# Fitting a nanobody to the DRBM domain of ribonuclease 3

An arginine stands out on a strand of the DRBM domain of *Bartonella bacilliformis* ribonuclease 3, offering a binder both a positive tip and a long hydrocarbon stem.

Target sequence: DAKTELQEWAHTQNGVQPQYRVIKRCGLDHDPVFVVEVSVPGFVSEVGEGGSKRHAERAAAEKILRREGM

Starting nanobody: AVQLQASGGGFVQPGGSLRLSCAASGFTFSSFSMGWFRQAPGKEREFVSYILPGGDTTYYEDSVKGRFTISRDNSKNTVYLQMNSLRAEDTATYYCAAMGVVRVGGSYEPTDYWGQGTQVTVSS

Numbering runs sequentially along each chain. Every structure and binding outcome here is computed, and none is measured.

That arginine, the target's Arg21, initially meets the nanobody's CDR3 loop. CDR1 and CDR2 hydrogen-bond to target Glu37, while the framework rests against target Ile23 and Lys24. Each edit is made on the baseline, the best design so far.

## 1. P110L

Pro110 in CDR3 rests against target Gln19. In silico, the P110L variant's affinity improves over the starting design, and it becomes the baseline. Leucine touches the same glutamine, so the gain may reflect a closer fit or a backbone freed from proline's ring.

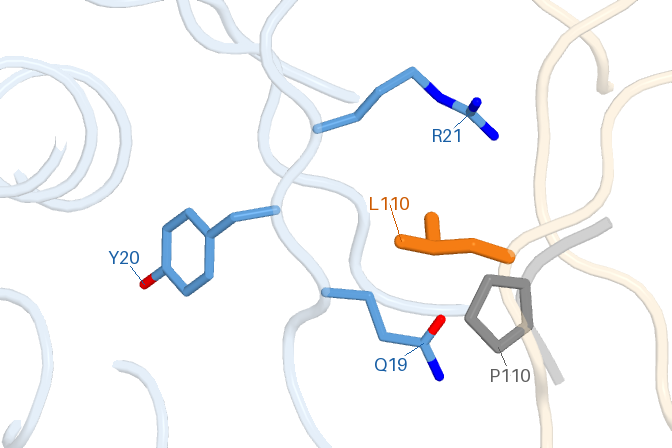
P110L beside target Gln19, Tyr20 and Arg21, with the old side chain gray, the new one orange and target residues blue. The close-ups each come from a single predicted structure, whose polar contacts are dashed; the text counts only contacts that most of the models share.

## 2. M99D

Met99 in CDR3 lies against target Arg21. The predicted interface after M99D is far less stable, so methionine stays. The variant has no reliable bound arrangement. Aspartate complements arginine's charge, but is probably too short and polar to replace methionine's packing.

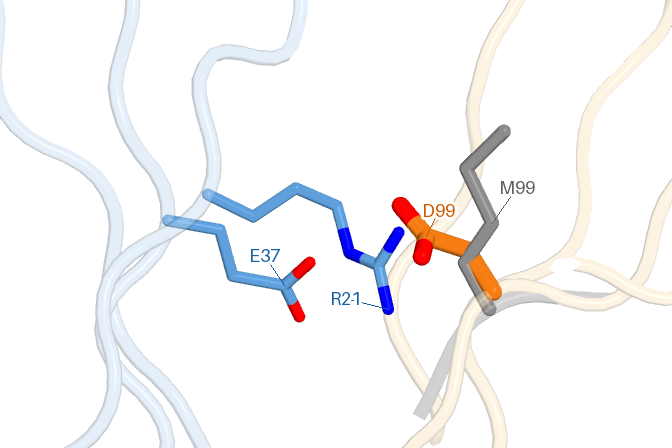
M99D laid onto the earlier design's pose, with target Arg21 and Glu37.

## 3. L110E

The binder's Leu110 contacts target Gln19. With L110E, the modelled complex seems more loosely bound, and leucine is kept. Glutamate lies against target Arg21 and forms a salt bridge with it, which may not repay the cost of stripping water from a charged group.

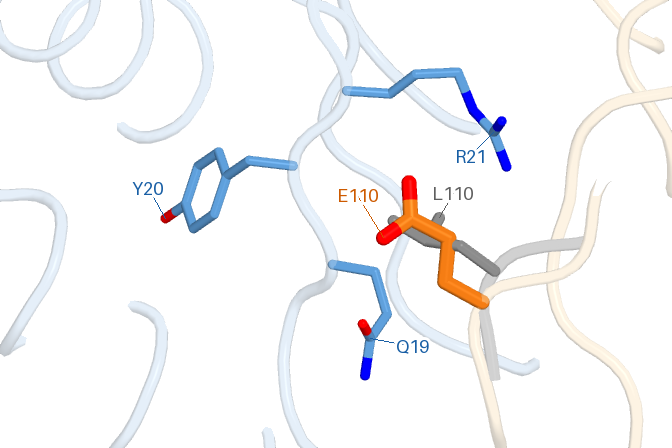
L110E with target Gln19, Tyr20 and Arg21.

## 4. E109D

Glu109 in CDR3 has no lasting contact with the target. The E109D binder is predicted to bind about as strongly as the baseline, which stands. Aspartate only grazes target Gln19, suggesting that neither acid contributes much.

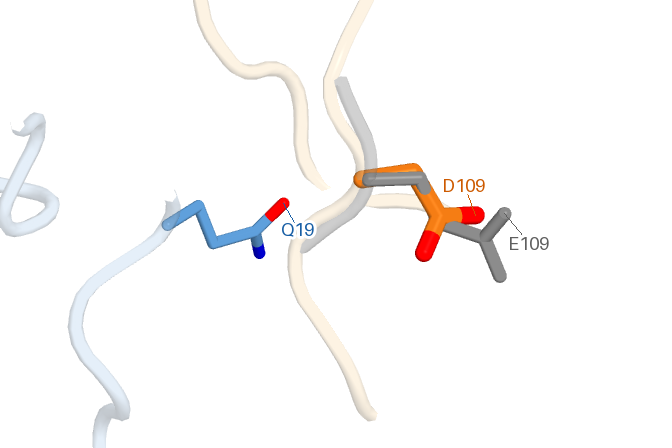
E109D with target Gln19.

## 5. Y59L

Tyr59 in CDR2 sits against target Val35 and Val47. The Y59L variant's computed affinity improves greatly, making it the baseline. Leucine settles against target Ile23 instead, and the binder's Leu52 gains contact with target Glu46. A smaller hydrophobic side chain may let CDR2 seat better on the strands.

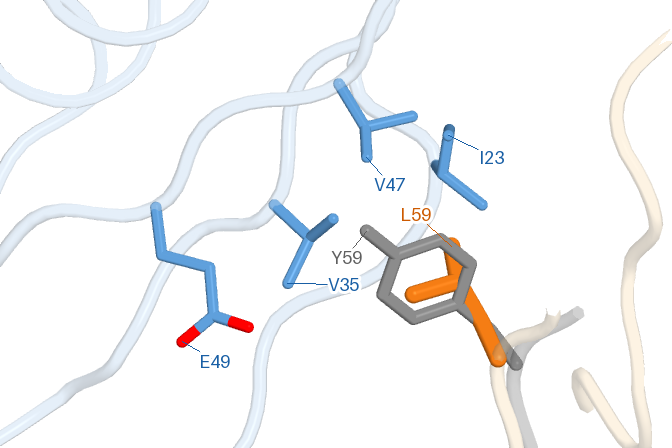
Y59L with target Ile23, Val35, Val47 and Glu49.

## 6. L52Y

Leu52 in CDR2 now touches target Glu46 and Val47. After L52Y, the modelled interface is much less stable, and the edit is dropped. No dependable pose emerges to explain why, though the aromatic ring may be too bulky for the space.

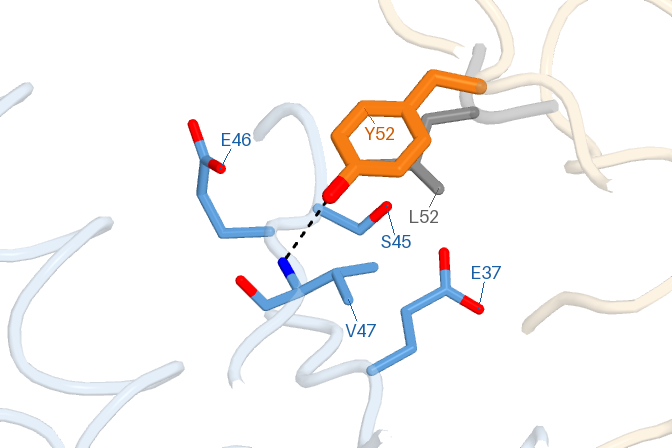
L52Y with target Glu37, Ser45, Glu46 and Val47.

## 7. P53S

Pro53 in CDR2 just brushes target Ser45. With P53S, the predicted complex seems about as tightly bound, leaving the baseline unchanged. Serine skims target Val44 and Ser45, and its hydroxyl perhaps lacks the reach to hydrogen-bond there.

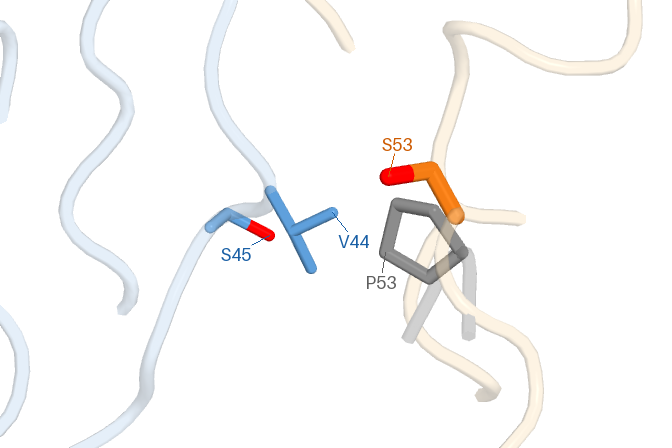
P53S with target Val44 and Ser45.

## 8. G100E

Gly100 in CDR3 makes a backbone hydrogen bond with target Arg21. The G100E binder is expected to bind far more weakly, so glycine stays. The variant cannot be placed with confidence. This part of the loop may need glycine's unusual backbone angles, or have no room for a side chain.

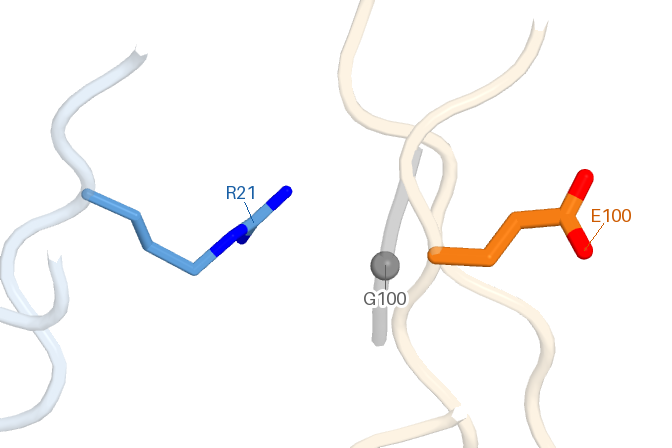
G100E with target Arg21.

## 9. M99D

M99D returns on the baseline that carries Y59L, where the binder's Met99 still leans on target Arg21. Computed affinity declines sharply, and the edit is discarded. Again no convincing pose appears, consistent with a need for methionine's packing in both backgrounds.

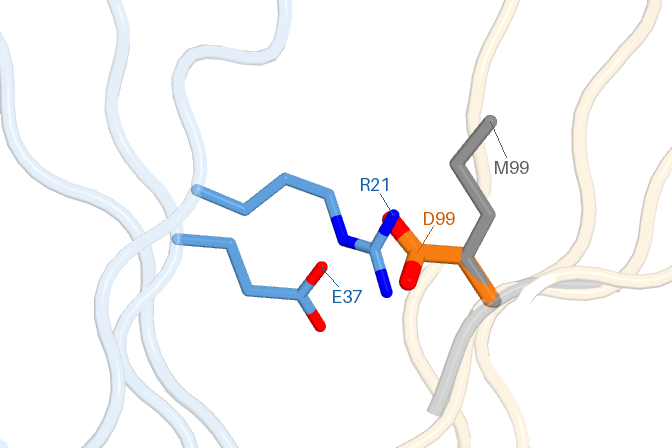
M99D superimposed on the earlier design's pose, with target Arg21 and Glu37.

## 10. S33I

Ser33 in CDR1 hydrogen-bonds to target Glu37. The interface after S33I is predicted to be far less stable, so serine remains. The bound geometry is uncertain, but isoleucine has no hydroxyl to donate that bond, and its branched hydrocarbon could crowd the carboxylate.

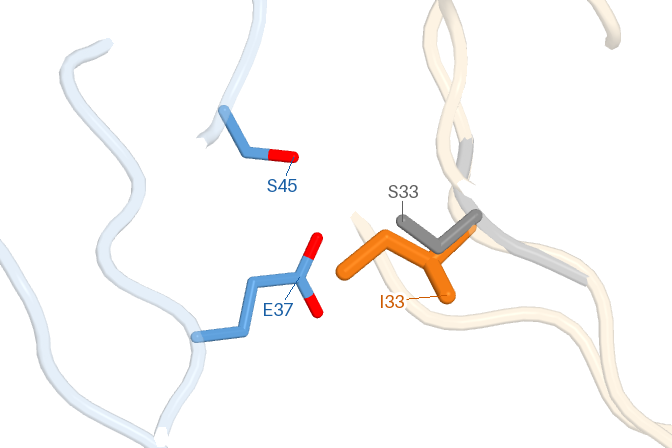
S33I laid onto the earlier design's pose, with target Glu37 and Ser45.

## 11. M99E

M99E replaces the binder methionine beside target Arg21 with an acid of similar length. The modelled complex seems more loosely bound, and the baseline holds.

Glutamate keeps the packing and adds a salt bridge to Arg21, but it also approaches the negative target Glu37, and the binder's Gly100 loses its backbone bond to Arg21. Repulsion may penalize both acids at this position, with glutamate's longer chain softening the loss.

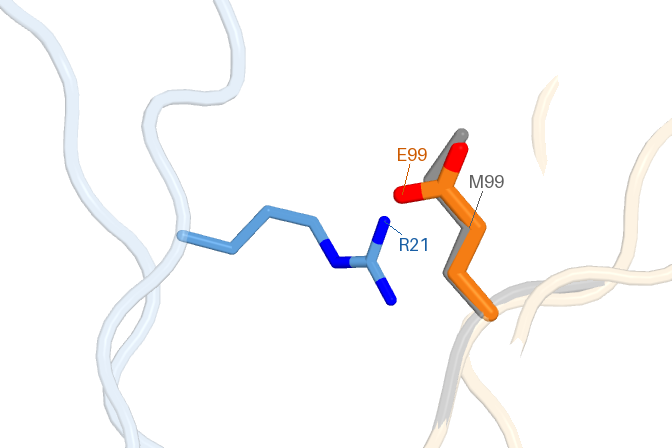
M99E with target Arg21.

## 12. T111I

Thr111 in CDR3 hydrogen-bonds through its backbone to target Arg21. The T111I binder is predicted to bind about as strongly as the baseline and is not adopted. Isoleucine keeps the bond, which likely depends little on the side chain.

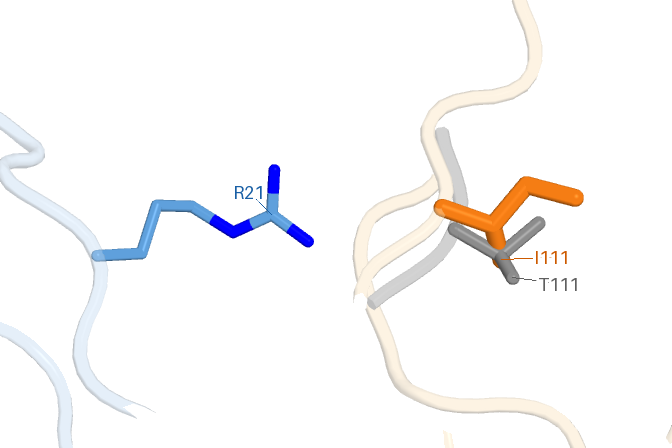
T111I with target Arg21.

## 13. L110N

In the current baseline, the binder's Leu110 touches target Gln19 and Arg21 and makes a backbone hydrogen bond to Gln19. In silico, the L110N variant's affinity is on par with the baseline, so leucine stays.

Asparagine keeps the Arg21 contact and trades those with Gln19 for a hydrogen bond to the backbone of target Tyr20. Two quite different neutral side chains apparently serve here, whereas proline and glutamate each fall short of leucine.

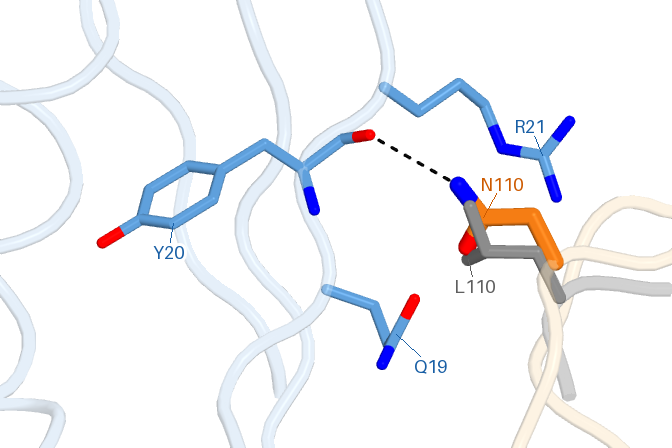
L110N with target Gln19, Tyr20 and Arg21.

## 14. P53N

The binder's Pro53 still makes only glancing contact with target Ser45. After P53N, the modelled interface is plausibly more stable, and this design becomes the baseline.

Asparagine hydrogen-bonds to the backbone of target Phe43 and Ser45 and nestles against Val44 between them. The binder's Leu52 also regains contact with target Glu37. The amide probably reaches backbone groups that proline cannot bond to and serine is too short to engage.

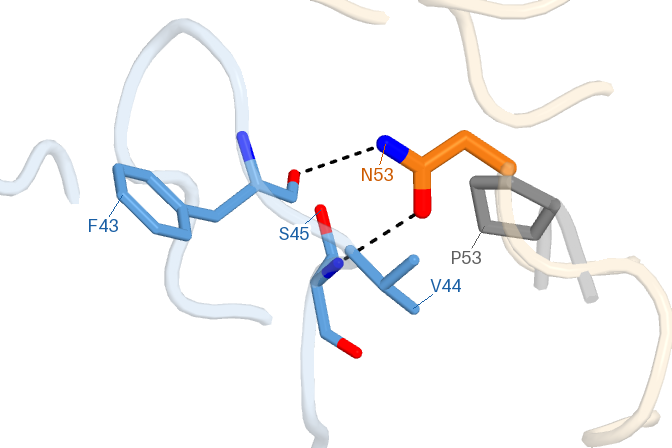
P53N with target Phe43, Val44 and Ser45.

## 15. L59D

Leu59 in CDR2 rests on target Ile23. With L59D, the predicted complex seems much more loosely bound, so leucine is retained. Aspartate forms a salt bridge with target Lys24 but sits near the like charge of target Glu49. Lost hydrophobic packing and repulsion likely outweigh both that bridge and a backbone bond gained between binder Leu110 and target Gln19.

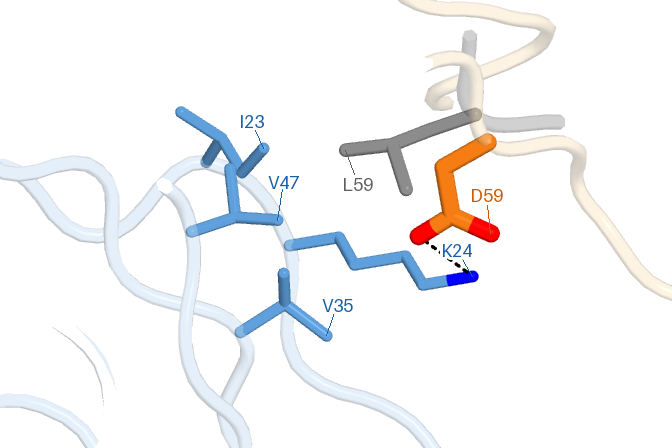
L59D with target Ile23, Lys24, Val35 and Val47.

## 16. Y108L

Tyr108 in CDR3 lies against target Val16 and Pro41, with a backbone hydrogen bond to target Gln19. The Y108L binder is expected to bind about as strongly as the baseline, which is kept. Leucine preserves both hydrophobic contacts without that bond, suggesting the aromatic ring is dispensable.

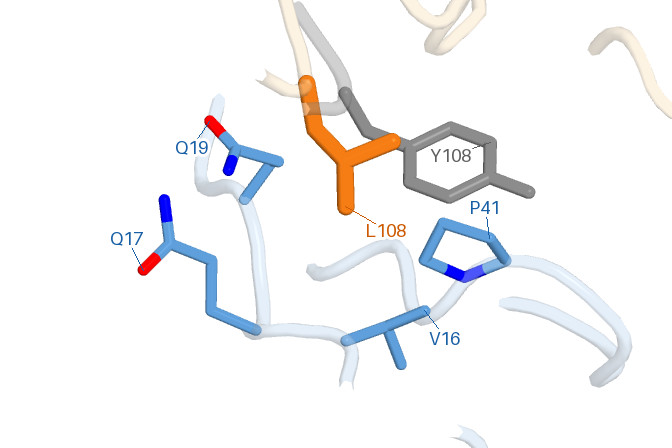
Y108L with target Val16, Gln17, Gln19 and Pro41.

## 17. Y50N

Tyr50 in CDR2 presses against target Ile23 and Glu37 and hydrogen-bonds to the latter. The Y50N variant's computed affinity falls steeply, so tyrosine stays. Asparagine scarcely reaches either partner, although the binder's Leu59 picks up target Val47. Tyrosine probably does two jobs, covering surface with its ring while presenting a hydroxyl to the acid.

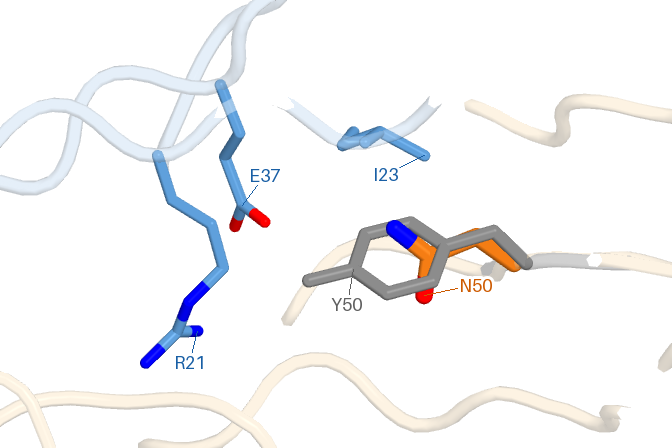
Y50N with target Arg21, Ile23 and Glu37.

## The resulting design

The best design carries P53N/Y59L/P110L. It is predicted to bind far better than the start, and its interface is modelled with confidence.

Final sequence: AVQLQASGGGFVQPGGSLRLSCAASGFTFSSFSMGWFRQAPGKEREFVSYILNGGDTTLYEDSVKGRFTISRDNSKNTVYLQMNSLRAEDTATYYCAAMGVVRVGGSYELTDYWGQGTQVTVSS

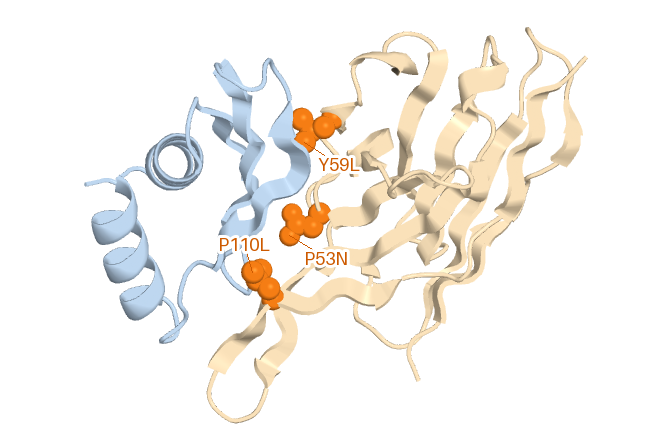
The whole final complex, with the target pale blue, the binder pale orange and side chains that differ from the start as orange spheres.

## What this target wants from a binder

In CDR1 and CDR2, the predictions favor hydroxyl donors for target Glu37, supplied by the small Ser33 and the aromatic Tyr50. They favor medium-sized hydrophobic residues on the strands, with binder Leu59 on target Ile23 and binder Leu52 beside target Val47. At binder position 53, they prefer an amide that reaches the backbone of target Phe43 and Ser45.

In CDR3, they favor meeting target Arg21 with neutral packing and backbone hydrogen bonds: methionine at 99, glycine at 100, and leucine or asparagine at 110. Binder positions 108, 109 and 111 tolerate the one replacement tried at each.

The predictions argue against added bulk at binder positions 33, 52 and 100, a short side chain at 50, and acids at 59, 99, 100 or 110. Target Arg21 and Lys24 look like natural partners for a negative charge, yet every edit that adds a salt bridge to either lowers predicted binding.